The target is the protein component of ribonuclease P from Alphaproteobacteria, part of the enzyme that trims the 5′ ends of precursor tRNAs. Its binding site spans helices, strands and loops, with hydrophobic side chains lying among many arginines and lysines.

Target sequence: MSAAYTTMSRRADFLAANRGIRVARPGFVLLANANGGKGQRAGITVTKKIGNAVVRNRMKRRFRALLRELLPDHGLADTDHVLIGRDNGVEREFARLREELIAALGRAREGKGDPPRGARGRKGGGKGRGGNRNAVRAGGAGTP

The starting binder is a nanobody: EVQLVESGGGLVQAGGSLRLSCVASGITSSNHLLAWYRQPPGNERDWVATILDDETFYADSVKGRFTVSRDNAKNTLYLQMNSLEPEDTATYYCWDYLDNIWGQGTLVTVSS

Predicted starting complex, target first:
Amino acid sequence: MSAAYTTMSRRADFLAANRGIRVARPGFVLLANANGGKGQRAGITVTKKIGNAVVRNRMKRRFRALLRELLPDHGLADTDHVLIGRDNGVEREFARLREELIAALGRAREGKGDPPRGARGRKGGGKGRGGNRNAVRAGGAGTP
Amino acid sequence: EVQLVESGGGLVQAGGSLRLSCVASGITSSNHLLAWYRQPPGNERDWVATILDDETFYADSVKGRFTVSRDNAKNTLYLQMNSLEPEDTATYYCWDYLDNIWGQGTLVTVSS
């Protein structure tokens, strides 16, 4: 889709994030990676864990609609925006997804992405994070 | 809690081969979307390869030499590295996109 943004032409490009901001929500993970002046670009990734092709294509259509609507006013300049689908996004109300993506984009603009996890973990080299939001870890399964 | 543990690194001569493993332990996240990254000495971490479901994607610098595969029964991601060159020297990490989990890394040194 190429409305207010360019669809990334190679899946390797948006999967190859070296630096970026990650904001997780129940229905998606947003990755926002500065791209060195290539304009606003967007990509969508939905794994087979989400469901069959019908379920995955519906999720992609909903995400495309949100990106088309929201990137002009809420997206980051010269940035690749990748939405990765999550289980809790399959049946999530569109209005709720919309509010959550607006908020996630806002956090990304402020540099308040999720911190890396694991030993020596950092995605890329850049960071502009205000919070330690990993709210969608394990889809609500708590670890004591 | 999910943990990723890399292994299989070591010293190898140029032109040689190594196979790296990344074992996921703890609560399963998605084994469907995982990546290999590497950090050369004194440099930033670079993307190497990603597996997304049944598809694999590679950085241009490793295409044709490296192969990613996955054994779902063992929750293990592999990176087969062939025709190694000194510039492949780096600490190699696996990464889980959805849970934002990095492993501790395994060092690969390729001598000329």

Residues are numbered sequentially along each chain, with no antibody numbering scheme. Each mutant is made from the best design so far, the incumbent, and compared with it. All structures and outcomes here are computed, and none has been confirmed by experiment.

## Mutant 1: positions 32 and 50

The p.His32Ser/p.Thr50Gln mutant is expected to bind far more weakly than the incumbent. In the starting binder, His32 in CDR1 rests against target Thr47 and Lys49, while Thr50 in CDR2 touches target Leu15. The mutant has no reliable pose, so contacts cannot show whether the loss comes from either mutation or from their combination.

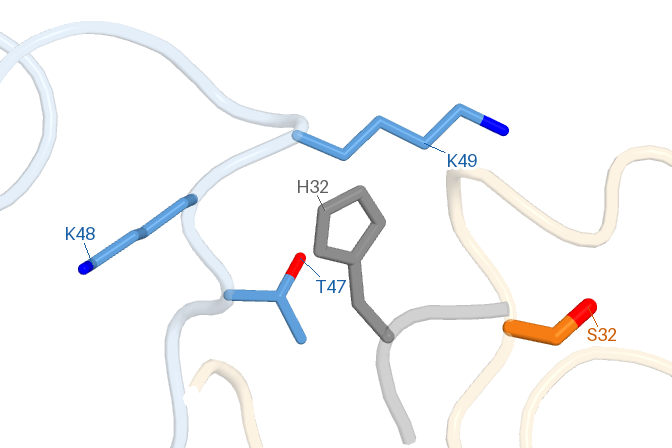
Binder p.His32Ser near target Thr47, Lys48 and Lys49, with the old side chain gray, the new one orange and the target's residues blue. Here and below, any dashes link polar atoms that lie close in one sampled model; the discussion ignores those that don't recur across predictions.

## Mutant 2: positions 52 and 99

As modelled, the p.Leu52Met/p.Asp99Glu mutant may well bind about as tightly as the incumbent. Binder Leu52 lies against target Thr45 and Thr47, whereas methionine meets target Arg11 instead. In CDR3, Asp99 only grazes the target, and glutamate gains a backbone hydrogen bond to target Arg117. These changes bring no clear net benefit, and neither is kept.

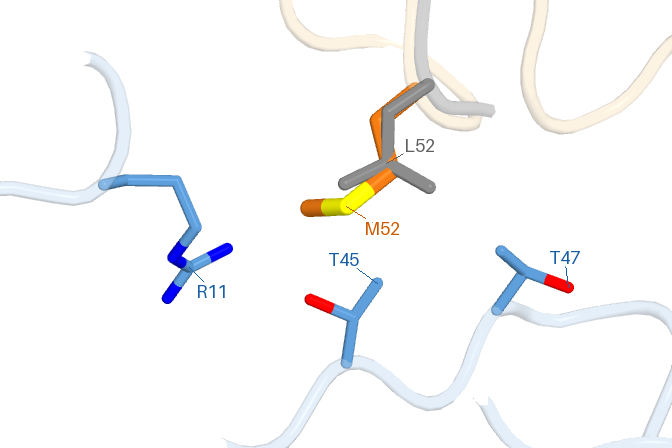
Binder p.Leu52Met with target Arg11, Thr45 and Thr47.

## Mutant 3: positions 57 and 98

Predicted binding by p.Phe57Met/p.Leu98Tyr trails far behind the incumbent's. Binder Phe57 covers Arg11, Ala12 and Leu15 on a target helix. Binder Leu98 contacts target Ile84 and makes a backbone hydrogen bond to target Arg22. The mutant cannot be placed with confidence; losing a ring at 57, crowding at 98, or both could be responsible.

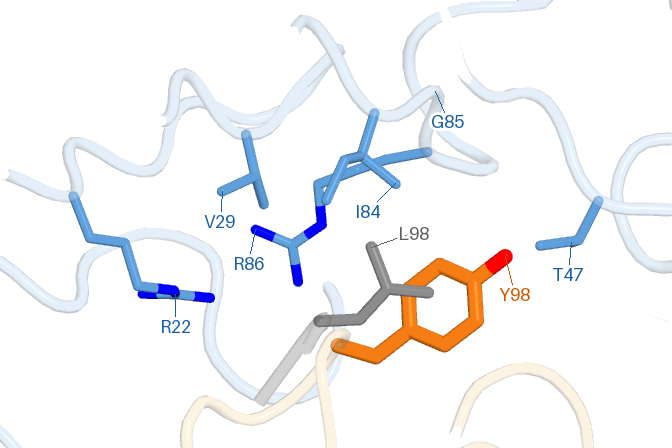
Binder p.Leu98Tyr with target Arg22, Val29 and Ile84.

## Mutant 4: positions 30 and 98

From what the model predicts, p.Ser30Glu/p.Leu98Phe likely diminishes binding. Binder Ser30 has no lasting target contact to lose, and the new pose is uncertain. An aromatic ring may fit beside target Ile84 less well than leucine does, although the added glutamate could also matter.

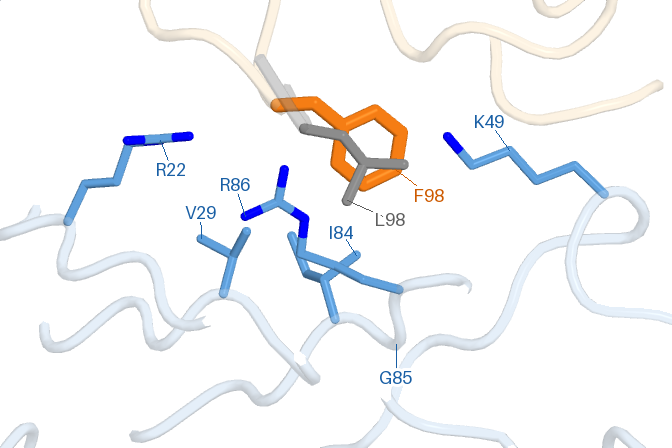
Binder p.Leu98Phe with target Arg22, Ile84 and Arg86.

## Mutant 5: position 27

The p.Ile27Gln mutant is expected to bind on par with the incumbent. Neither side chain at this CDR1 position engages the target steadily, which may explain the indifference. The pose shifts and binder Gln104 reaches target Ala119, but the mutation is not carried forward.

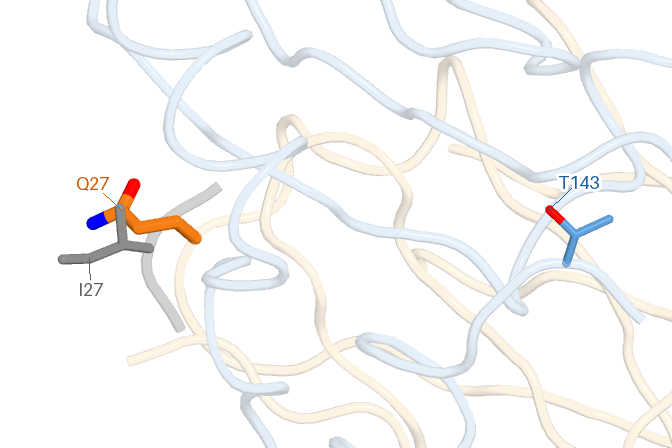
Binder p.Ile27Gln with target Thr143.

## Mutant 6: positions 27 and 33

Going by the prediction, the p.Ile27Leu/p.Leu33Gln mutant may well bind much less tightly than the incumbent. No dependable pose emerges. Binder Ile27 has no steady partner, whereas Leu33 nestles against target Thr47 and Ile84, making the polar replacement at 33 the likelier cause.

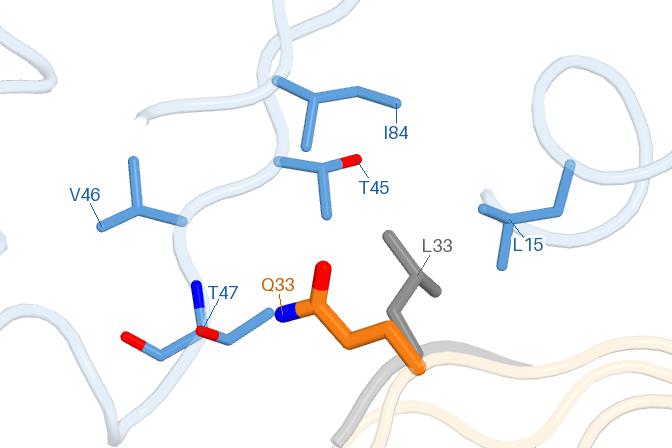
Binder p.Leu33Gln with target Thr45, Val46, Thr47 and Ile84.

## Mutant 7: position 33

Modelled binding by p.Leu33Gln alone falls far short of the incumbent's. The pose is again unresolved, so this mutation is enough to cause a large loss without any change at 27. Glutamine's amide probably pays a price for leaving water to sit by target Ile84, whose side chain offers no hydrogen bonds.

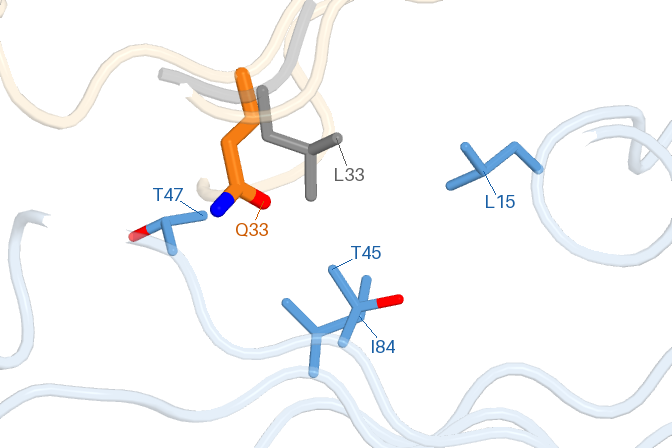
Binder p.Leu33Gln with target Leu15, Thr45, Thr47 and Ile84.

## Mutant 8: positions 33 and 52

According to the model, p.Leu33Ile/p.Leu52Phe likely weakens binding sharply. Both binder leucines touch target Thr47, and their replacements yield no trustworthy pose. The new residues are still hydrophobic, so shape may be the issue: isoleucine branches closer to the backbone, and phenylalanine is bulkier. Their effects cannot be separated here.

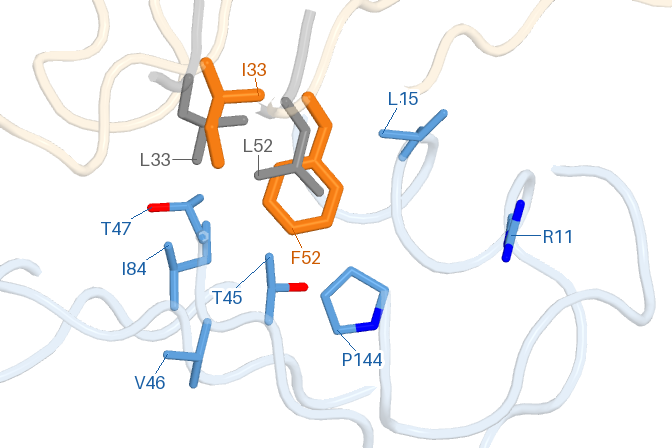
Binder p.Leu33Ile/p.Leu52Phe with target Arg11, Thr45, Thr47 and Ile84.

## Mutant 9: positions 50 and 95

The p.Thr50Gln/p.Trp95Asn mutant is predicted to bind more strongly than the incumbent. Binder Gln50 keeps threonine's contact with target Leu15. In CDR3, Trp95 has no steady target contact, but the smaller, polar Asn95 hydrogen bonds to target Asn18.

The pose also shifts. Binder Tyr97 gains packing against target Asn18 and a hydrogen bond to the backbone of target Phe14, while binder Leu33, Trp47 and Leu52 lose target Ile84, Ala16 and Thr45, respectively. The new polar bonds plausibly outweigh those losses, though neither mutation can be credited alone. Both enter the new incumbent.

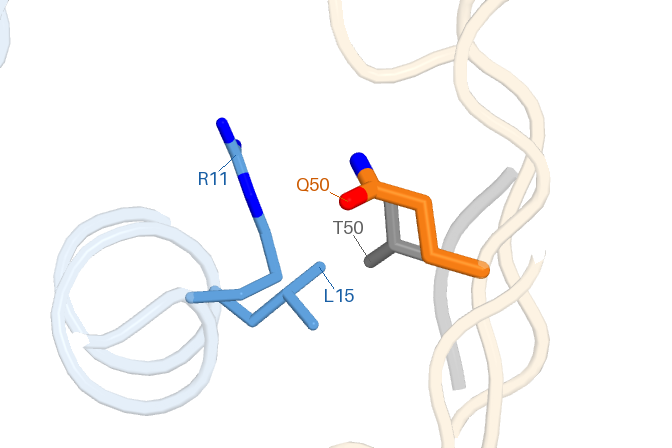
Binder p.Thr50Gln with target Arg11 and Leu15.

## Mutant 10: position 100

Taken alone, p.Asn100Gly is predicted to make binding far tighter than the incumbent's. Binder Asn100 in CDR3 leans on target Arg22 and Pro116 and shares a backbone-to-backbone hydrogen bond with target Arg117. Glycine merely brushes Arg22, but the nanobody moves and its Tyr97 now packs against target Phe14.

The contacts lost at 100 do not explain the gain. Perhaps glycine's small size and backbone freedom let CDR3 settle more comfortably. This mutant becomes the incumbent.

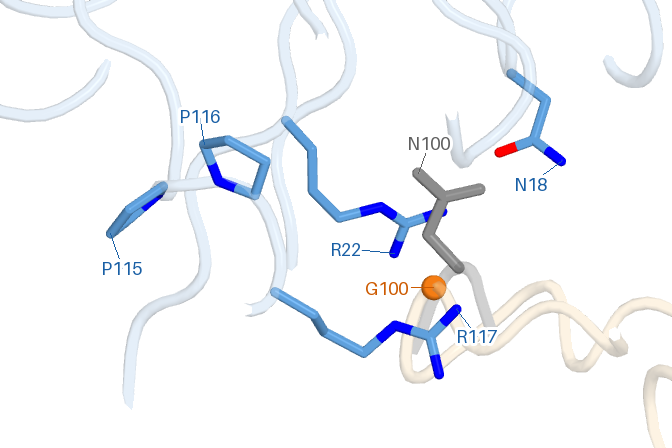
Binder p.Asn100Gly with target Arg22, Pro116 and Arg117.

## Mutant 11: position 97

Computed binding by p.Tyr97Pro lags far behind the incumbent's. Binder Tyr97 sits among target Phe14, Leu15, Asn18, Leu31 and Ile84, hydrogen bonds to the Phe14 backbone, and uses its own backbone to bond with target Arg22. Proline lacks the aromatic ring, hydroxyl and backbone NH, which probably explains why no convincing pose remains.

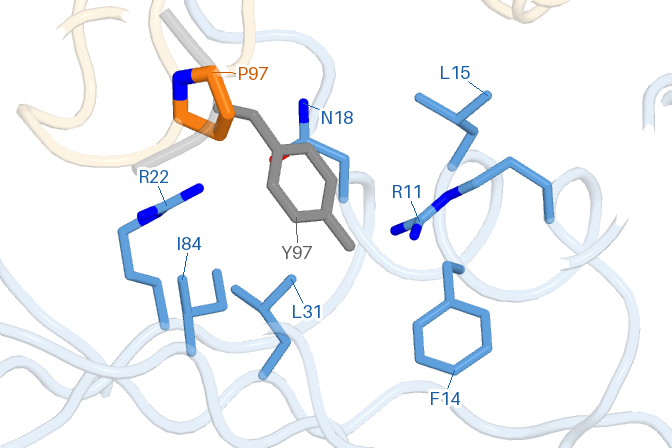
Binder p.Tyr97Pro with target Phe14, Leu15, Asn18, Arg22, Leu31 and Ile84.

## Mutant 12: position 54

The model predicts that p.Asp54Asn greatly diminishes binding. Binder Asp54 in CDR2 forms a salt bridge with target Lys48, and the mutant has no settled pose. Asparagine is nearly the same size but neutral, so the negative charge appears to be what matters.

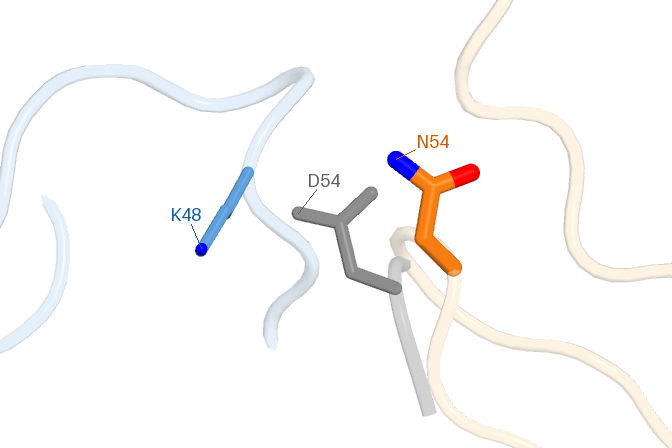
Binder p.Asp54Asn with target Lys48.

## Mutant 13: position 99

The p.Asp99Trp mutant is expected to bind far more weakly than the incumbent. Binder Asp99 only skims target Arg22 and the mutant's placement is uncertain, so direct contacts explain little. Tryptophan may crowd the loop, or an acid may be useful near this arginine-rich surface. Both ideas fit the tolerance of glutamate in mutant 2.

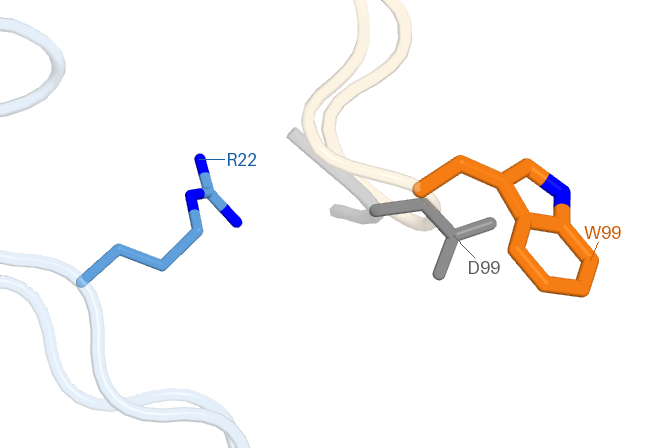
Binder p.Asp99Trp with target Arg22.

## Mutant 14: positions 54 and 57

As modelled, the p.Asp54Gly/p.Phe57Leu mutant may well hold the target much less tightly than the incumbent. It removes the charge paired with target Lys48 and the ring lying against target Arg11, and gives no reliable pose. Mutant 12 suggests that losing the charge could suffice, leaving leucine's effect unknown.

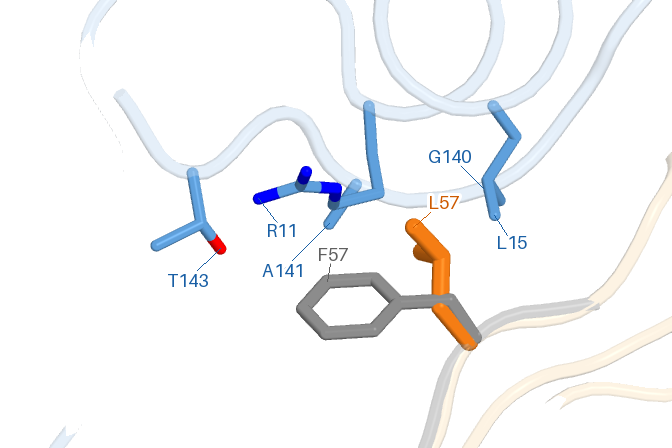
Binder p.Phe57Leu with target Arg11 and Leu15.

## Mutant 15: positions 32 and 52

Predicted binding by p.His32Ser/p.Leu52Met surpasses the incumbent's. Binder His32 touches target Thr47, Lys48 and Lys49, while serine retains only Thr47. In the shifted pose, binder Met52 packs against target Thr45 and Thr47, which Leu52 scarcely reaches in the incumbent. Methionine's longer, flexible chain may close that gap, perhaps with serine making room. Both mutations are kept, though their contributions are not isolated.

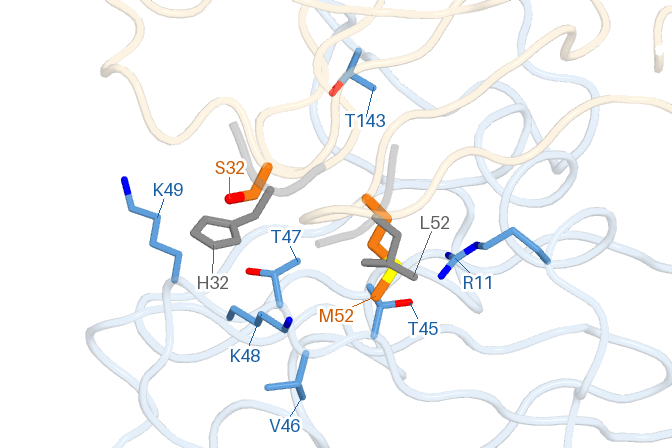
Binder p.His32Ser/p.Leu52Met with target Thr45, Thr47, Lys48 and Lys49.

## What this target wants

The best design overall is mutant 15, which carries p.His32Ser/p.Thr50Gln/p.Leu52Met/p.Trp95Asn/p.Asn100Gly. Its interface is confidently modelled, and it is predicted to bind far better than the starting nanobody.

Final sequence: EVQLVESGGGLVQAGGSLRLSCVASGITSSNSLLAWYRQPPGNERDWVAQIMDDETFYADSVKGRFTVSRDNAKNTLYLQMNSLEPEDTATYYCNDYLDGIWGQGTLVTVSS

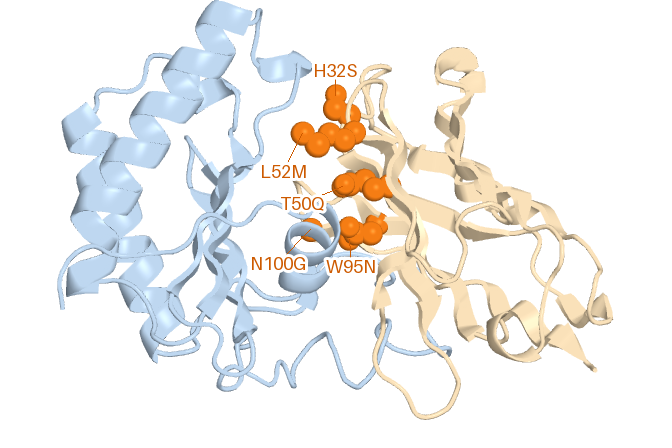
The final complex, with the target pale blue, the binder pale orange and side chains that differ from the start as orange spheres.

The predictions favor a tyrosine at binder position 97, combining hydrogen bonding with packing around target Phe14, Leu15 and Ile84. They also favor an acid at 54 for target Lys48, supported by binder Asp53 bonding to that lysine's backbone. Leucine is preferred at 33 and, on evidence from paired mutations only, so are leucine at 98 and phenylalanine at 57.

Around these anchors, the favored design has glycine at 100, polar Asn95 and framework Tyr37 bonding to target Asn18, and backbone hydrogen bonds from binder Asp99 and Trp102 to target Arg117. Small Ser32, polar Gln50 and flexible Met52 seem to depend on context: the Ser32 and Gln50 pair that fares so poorly in the starting nanobody is present in the best one.

The predictions argue against glutamine at 33, losing the charge at 54, proline at 97 and tryptophan at 99, and more tentatively against aromatic rings at 52 and 98.